# Tuning a nanobody against an AsnC family regulator

The starting design is a 126-residue nanobody that finds no convincing position on its target, an AsnC family transcriptional regulator from Pseudomonadota. All structures and binding effects here are computed, not measured.

Target sequence: MEESGLISRYVTLLDPLQLGLSVSVFIQIRLERQVESGLEVFQEAIRGYPEVMECYLMTGDADYLIRVVVPDVQALERFIVDELSKIPGVANIRSSFALKQVKYQTALPLPVTDSSTKQRRS

Starting nanobody: QVQLQESGGGLVQAGGSLTLSCAVSGLTSRPNVVGWFRQAPGKEREFVAAIRWIVGTTYYTDSVKGRFTISRDNAKNTVFLQMNSLKPEDTAVYYCAAGERFYRDRLANPEAYDYWGQGTQVTVSS

The predicted pose of the binder on its target:
């Protein structure tokens, strides 16, 4: 069933608004370039925050992009000031509020090959 | 498996000081939060202090603020509780606790912690 690893896990999706989690924010984080082991320290800290839904090491201007879900703006402020900004090596934090989730899709676009153009899709 | 070993308890006169230690060993990752709880005879286990391992932020229950200081030594994977100006009401078994996740709004809740030490007795005589 899942033994090949193609099916990674089963999840139940909950409505954040019904749980009172009304603030969703994307945060770009840049680390100081002169801090050795800074990536590992940052990643270890982030794994311990239940508020952090996603964390990606990025190309471009920011080192990390995270998505945070909290009940209100005061909770967001406490998270940024008391936790995120104090992680060793953090140089810059930039927040962008998610005003509206226009699309969220978990179904992967399945590949199609020439020899399989008539295969059933399920 | 993560193991927590407390040390440093003992008998001390009121107004005196003690330093408790909690050595963290076992698993591949450091805990995200380490806290101290205490339990006096006939009472529920109560929160004393916690430290965020990586960021160093500290938290205290009101009755110990200004008297107790929690700290850590990253190199030795050890957390300390410096207890000054001790009072008879500080008498309790002190437990070290560690959590893999940090729940800011549940620091005082024992269920927020995944691992527990065996406890060390602190007795403050009048």
């Amino acid at each position: 069933m899942e033994e090949s690893g193609l099916i990674s896990r089963y999840v139940t999706l909950l409505d954040p608004l019904q749980l009172g989690l009304s603030v969703s924010v994307f945060i770009q984080i840049r680390l100081e370039r002169q801090v050795e082991s800074g990536l590992e320290v940052f990643q270890e800290a982030i794994r311990g925050y239940p508020e952090v839904m996603e964390c990606y090491l990025m190309t471009g201007d920011a080192d990390y992009l995270i998505r945070v879900v909290v009940p209100d703006v005061q909770a967001l402020e406490r998270f940024i000031v008391d936790e995120l900004s104090k992680i060793p090596g953090v140089a810059n934090i930039r927040s962008s509020f998610a005003l509206k989730q226009v699309k969220y899709q978990t179904a992967l676009p399945l590949p199609v090959t020439d020899s399989s153009t008539k295969q059933r899709r399920s | 498996q993560v193991q927590l070993q407390e040390s440093g308890g003992g008998l001390v006169q009121a107004g005196g000081s003690l330093t408790l230690s909690c050595a963290v060993s076992g698993l591949t990752s450091r805990p995200n939060v380490v806290g101290w709880f205490r339990q006096a005879p006939g009472k529920e286990r109560e929160f004393v202090a916690a430290i965020r391992w990586i960021v160093g932020t500290t938290y205290y229950t009101d009755s110990v603020k200004g008297r107790f200081t929690i700290s850590r030594d990253n190199a030795k994977n050890t957390v300390f509780l410096q207890m000054n100006s001790l009072k008879p009401e500080d008498t309790a078994v002190y437990y070290c606790a560690a959590g893999e996740r940090f729940y800011r709004d549940r620091l005082a809740n024992p269920e927020a912690y995944d691992y527990w030490g065996q406890g060390t007795q602190v007795t403050v005589s009048s």

Residues are numbered sequentially along each chain, not by an antibody scheme. Each design mutates the binding loops (CDR1 to CDR3) of the best nanobody so far, called the reference.

1. Gly99Ala and Arg104His change two CDR3 residues that have no defined contacts. Would they leave the nanobody binding any differently from the reference? Prediction: yes, more weakly. The nanobody still has no settled position, so there are no contacts to explain the decline.

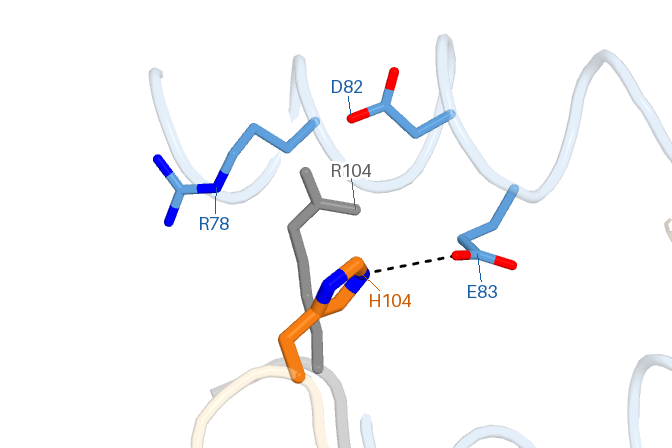
Arg104His near target Arg78, Asp82 and Glu83, with the old side chain gray, the new one orange and target residues blue. These views use one predicted model apiece and draw its polar contacts as dashes; some don't hold up in repeat predictions, and the text doesn't count them.

2. Asn32Arg in CDR1 and Val55Ala in CDR2 also replace residues without defined partners. Does this pair tend to improve or spoil binding? Prediction: it tends to spoil it. Again no reliable binding mode emerges to suggest why, and the starting design remains the reference.

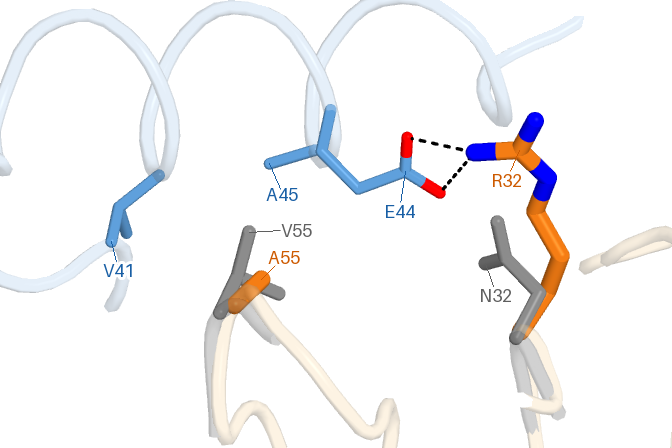
Val55Ala and Asn32Arg near target Val41, Glu44 and Ala45, with the old binder laid onto the new pose.

3. Gly99Ala, Glu100Arg, Phe102Ile and Arg104His rework CDR3, which has no established contacts. Would this design outcompete the reference for the target? Prediction: yes, plausibly it would, and it becomes the reference. Binder His104 hydrogen-bonds to target Glu51 and the Ala75 backbone, and rests against Glu51, Arg78, Phe79 and Glu83. Binder Ile102 forms a backbone-to-backbone hydrogen bond with target Gly48, which Arg100 grazes, while Ala99 makes no lasting contact. The contrast with design 1 points to Glu100Arg, Phe102Ile or both, and added positive charge may suit this acidic surface.

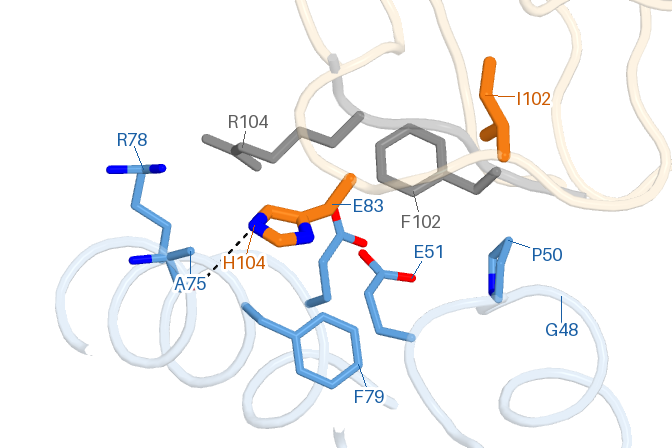
Arg104His and Phe102Ile with target Gly48, Glu51, Arg78, Phe79 and Glu83.

4. Arg52Tyr and Thr57Val alter CDR2. Binder Arg52 lies against target Tyr49 and forms a salt bridge with Glu83, while Thr57 brushes target Asp82 and Lys86. What is the impact on binding strength? Prediction: it decreases sharply. The nanobody loses its defined position. Tyrosine cannot supply arginine's positive charge, a likely cause, though the valine may contribute.

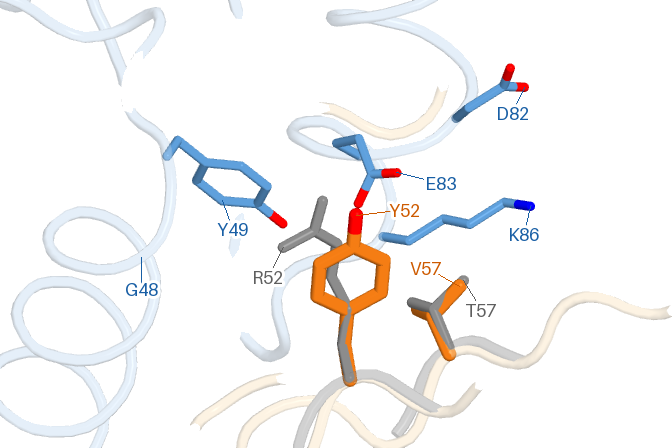
Arg52Tyr and Thr57Val laid onto the reference pose, near target Tyr49, Asp82, Glu83 and Lys86.

5. Assume Asn32Gly and Arg52Ser are introduced, shortening a CDR1 residue that touches target Gly48 and the arginine paired with target Glu83. Is binding expected to drop? Prediction: yes, steeply. No dependable placement survives. Both designs that replace Arg52 fare badly, suggesting that its salt bridge is an anchor, although neither changes it alone.

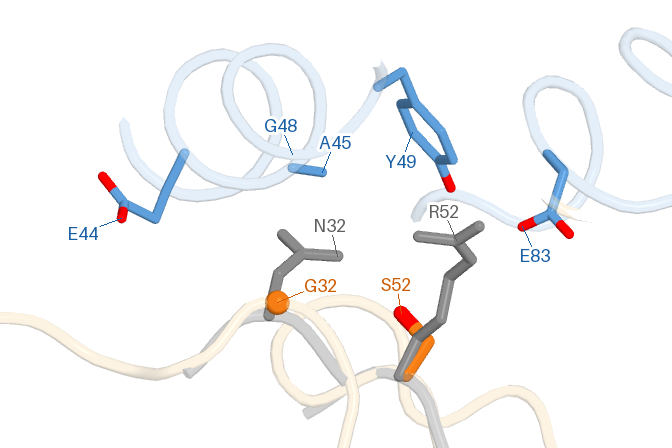
Arg52Ser and Asn32Gly laid onto the reference pose, near target Gly48, Tyr49 and Glu83.

6. Thr57Leu replaces a light contact with target Asp82 and Lys86, and Tyr103Phe removes the hydroxyl from a CDR3 ring lying on target Pro50 and Glu51. Would the nanobody bind any differently? Prediction: yes, much more strongly, and both mutations carry forward. Leu57 leans on target Lys86, and Phe103 keeps the ring's partners. Binder His104 trades its side-chain contacts with target Glu51 for hydrogen bonds to Asp82 and Glu83, while Ile102 loses its backbone bond. Nonpolar packing along the lysine and the histidine's new partners may explain the gain, but neither mutation can be credited alone.

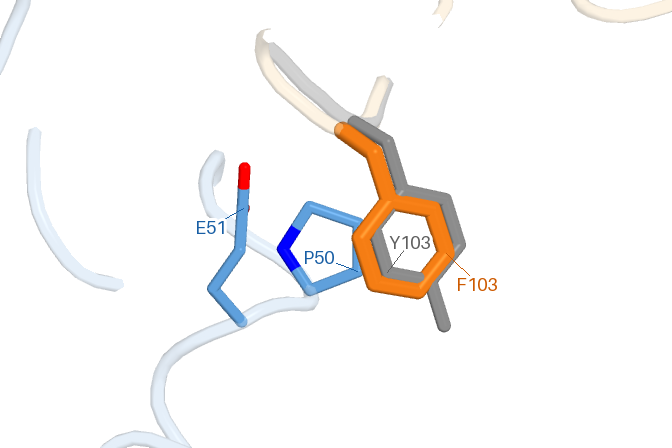
Tyr103Phe beside target Pro50 and Glu51.

7. Ile54Ser and Leu57Ile change CDR2 residues touching target Glu44 and Lys86, respectively. In CDR3, Asp105Glu alters the salt-bridge partner of target Arg78, and Leu107Ile a residue skimming target Glu83. Do these four tend to improve or spoil binding? Prediction: they tend to spoil it. Ser54, Ile57 and Glu105 keep their predecessors' partners. Target Glu83 gains contact with binder Ile57 but loses Arg52's packing and the touch from position 107. Arg52 adds hydrogen bonds to target Gly48 and Tyr49, so the contacts offer no clear explanation.

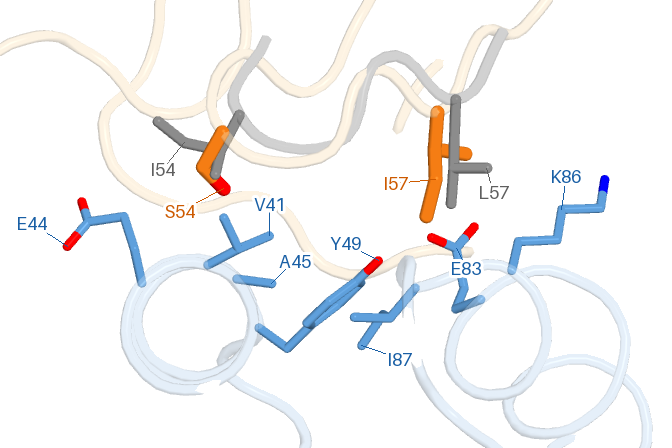
Leu57Ile and Ile54Ser with target Glu44, Ala45, Glu83 and Lys86.

8. Leu57Ile and Tyr59Pro change CDR2 where it meets target Lys86 and hydrogen-bonds to Glu83. Arg100His and Phe103Gln change CDR3 where it grazes target Gly48 and covers Pro50 and Glu51. Would this design outcompete the reference? Prediction: no, it would plausibly lose by a wide margin. The nanobody no longer settles on the target. Proline removes a hydrogen-bonding hydroxyl and may distort the backbone, while glutamine gives up a nonpolar ring, but their effects cannot be separated from the others.

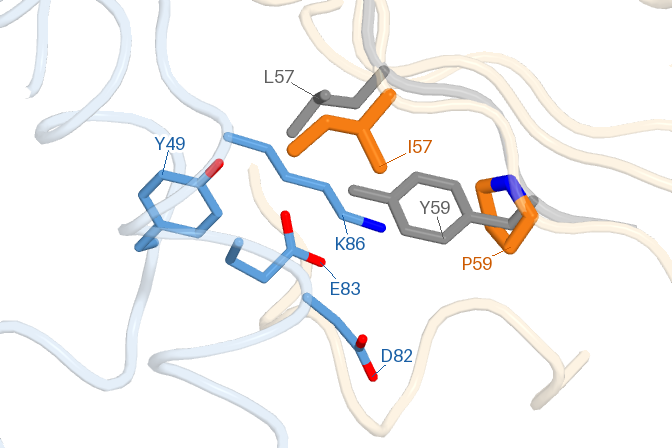
Leu57Ile and Tyr59Pro laid onto the reference pose, near target Asp82, Glu83 and Lys86.

9. Leu57Asn alone puts a polar amide where leucine rests on target Lys86. What does this do to binding strength? Prediction: it increases, making this the new reference. Asn57 keeps the lysine contact and adds hydrogen bonds to target Glu83 and the Asp82 backbone. Binder Tyr59 also bonds to that backbone, though it gives up packing against Glu83. Binder Arg52 bonds to the target's Gly48 backbone, and Val55 reaches target Lys86. This charged helix seems to prefer a side chain that can both pack and hydrogen-bond.

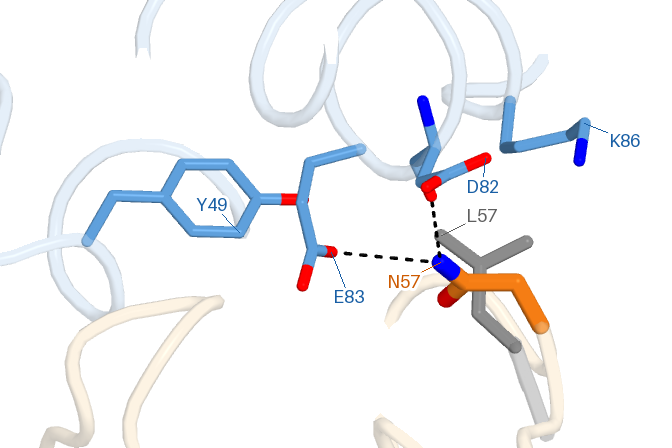
Leu57Asn with target Tyr49, Asp82, Glu83 and Lys86.

10. Suppose Phe103Trp enlarges the ring lying on target Pro50 and Glu51. Is binding expected to drop, rise or stay level? Prediction: it drops substantially. Trp103 keeps both partners and reaches target Leu21, while binder His104 gains bonds to target Glu51 and Ala75. However, binder Arg52, Asn57 and Tyr59 each lose a hydrogen bond gained in design 9. The bulkier ring probably shifts the nanobody, adding CDR3 contacts at the expense of CDR2.

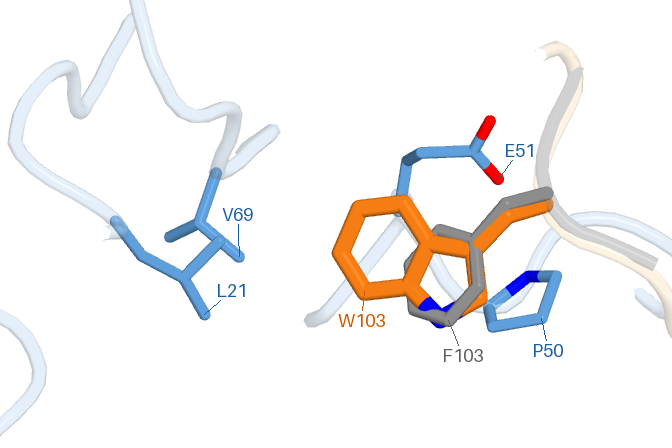
Phe103Trp with target Leu21, Pro50, Glu51 and Val69.

11. Phe103Leu puts a smaller, nonaromatic side chain at the same contact with target Pro50 and Glu51. Would the nanobody bind any differently from the reference? Prediction: no, essentially no differently. Leu103 touches the same two residues, suggesting that moderate nonpolar bulk is enough here. The reference keeps Phe103.

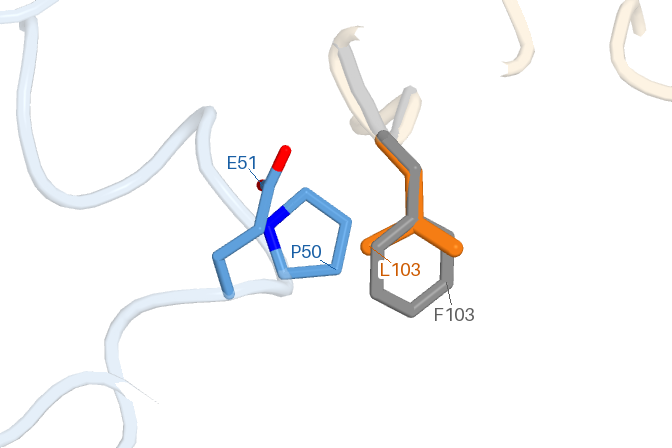
Phe103Leu beside target Pro50 and Glu51.

12. Ile54Leu, Arg101Lys, Phe103Tyr and Asp105Arg come together. Ile54 touches target Glu44 and Ala45, Arg101 touches target Gly48 and Pro50, Phe103 covers target Pro50 and Glu51, and Asp105 pairs with target Arg78. Does the set tend to improve or spoil binding? Prediction: it tends to spoil it badly. The first three positions keep their partners, but Arg105 loses the salt bridge and meets target Pro71 instead. Target Gly48 also loses its contact with binder Asn32 and its bond to Arg52. Charge reversal beside Arg78 is the likeliest cause, though it is not tested alone.

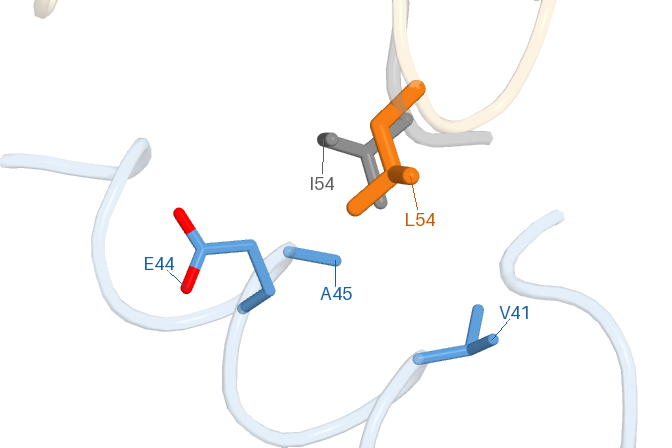
Ile54Leu with target Val41, Glu44 and Ala45.

13. Ile54Val, Ile102Phe, His104Arg and Asp105Glu span two loops. Ile54 meets target Glu44 and Ala45, Ile102 skims target Gly48, Pro50 and Glu51, His104 bonds to target Glu51, Asp82 and Glu83, and Asp105 pairs with target Arg78. Would this design outcompete the reference? Prediction: no, it would plausibly lose heavily. No reliable placement remains, leaving the cause uncertain. Three larger side chains close together may crowd CDR3.

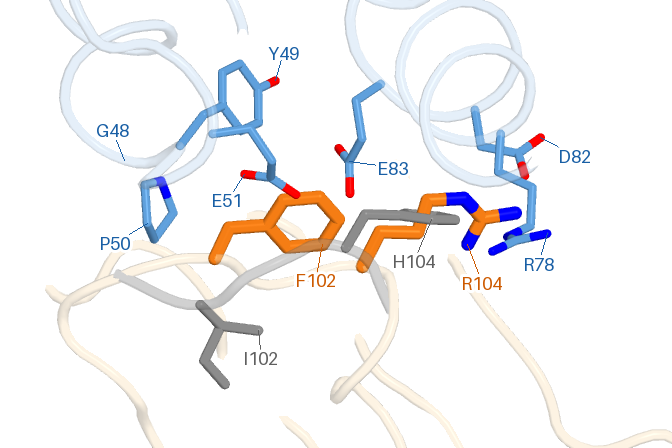
His104Arg and Ile102Phe laid onto the reference pose, near target Gly48, Pro50, Glu51, Asp82 and Glu83.

14. Phe103Tyr adds a hydroxyl to the ring on target Pro50 and Glu51, and His104Arg replaces the side chain bonded to target Asp82 and Glu83. What is the impact on binding strength? Prediction: it is essentially unaffected, and the reference stays. Tyr103 keeps both partners. Arg104 retains the backbone bond to target Glu51 and forms a salt bridge with Asp82, which may compensate for histidine's lost bonds. This suggests that the other mutations matter more in designs 12 and 13.

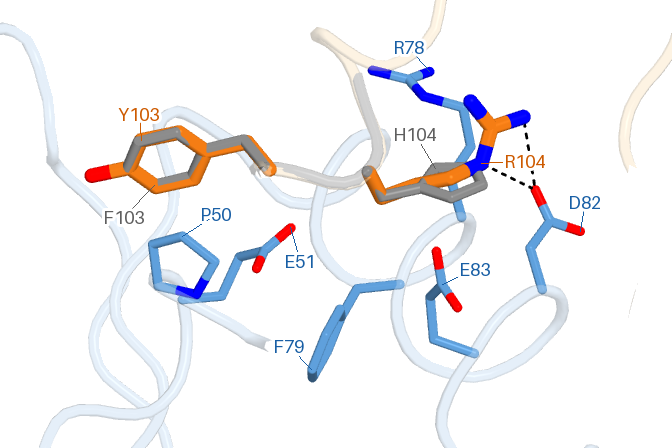
His104Arg and Phe103Tyr with target Pro50, Glu51, Arg78, Phe79, Asp82 and Glu83.

15. Assume Ile102Pro is introduced where CDR3 only brushes target Gly48, Pro50 and Glu51. Is binding expected to drop? Prediction: yes, by a large margin. The nanobody has no clear seat on the target. Proline restricts the backbone and removes its amide hydrogen, so it probably disrupts the loop shape that presents the neighboring residues.

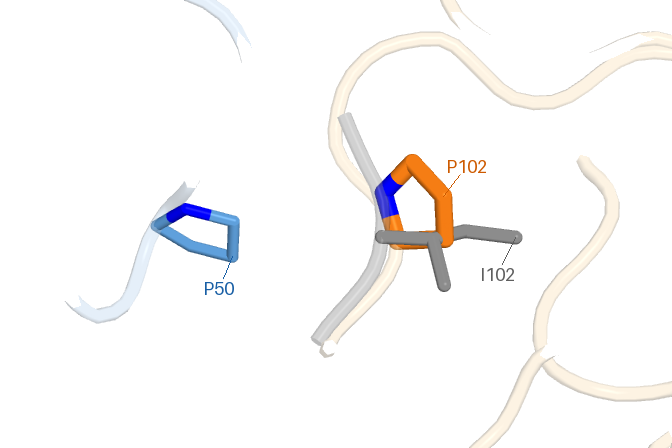
Ile102Pro laid onto the reference pose, beside target Pro50.

Design 9 is the best overall, with a confidently modelled interface and much stronger predicted binding than the start. It carries Thr57Asn, Gly99Ala, Glu100Arg, Phe102Ile, Tyr103Phe and Arg104His.

Final nanobody: QVQLQESGGGLVQAGGSLTLSCAVSGLTSRPNVVGWFRQAPGKEREFVAAIRWIVGNTYYTDSVKGRFTISRDNAKNTVFLQMNSLKPEDTAVYYCAAARRIFHDRLANPEAYDYWGQGTQVTVSS

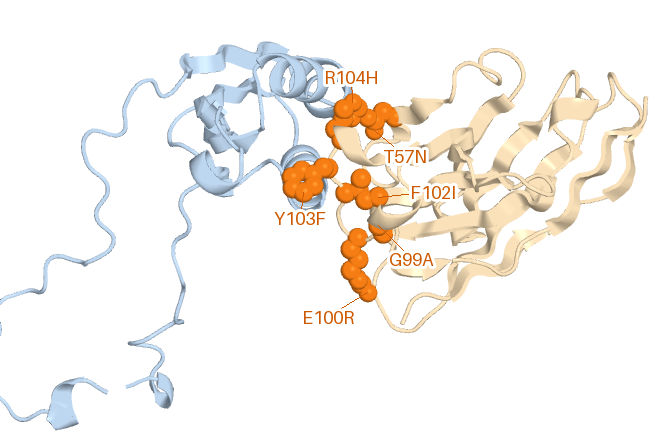
The final complex, with the target pale blue, the binder pale orange and side chains that differ from the start as orange spheres.

The predictions favor a binder that meets the target's acidic Asp82 and Glu83 with positive charge and hydrogen-bond donors. CDR2 supplies Arg52, Asn57 and Tyr59, and CDR3 supplies His104, where arginine is tolerated alongside Tyr103. An acidic residue at binder position 105 complements target Arg78.

Around this polar core, binder Ile54 and Val55 provide nonpolar packing against the target's helices, while binder Asn32 and Arg101 cover target Gly48. Position 103 needs only a moderately sized hydrophobic side chain, such as phenylalanine or leucine, against target Pro50 and Glu51.

The clearest things to avoid are tryptophan at 103 and proline at 102. Combined mutations also argue, less directly, against removing Arg52, placing proline at 59 or reversing the charge at 105.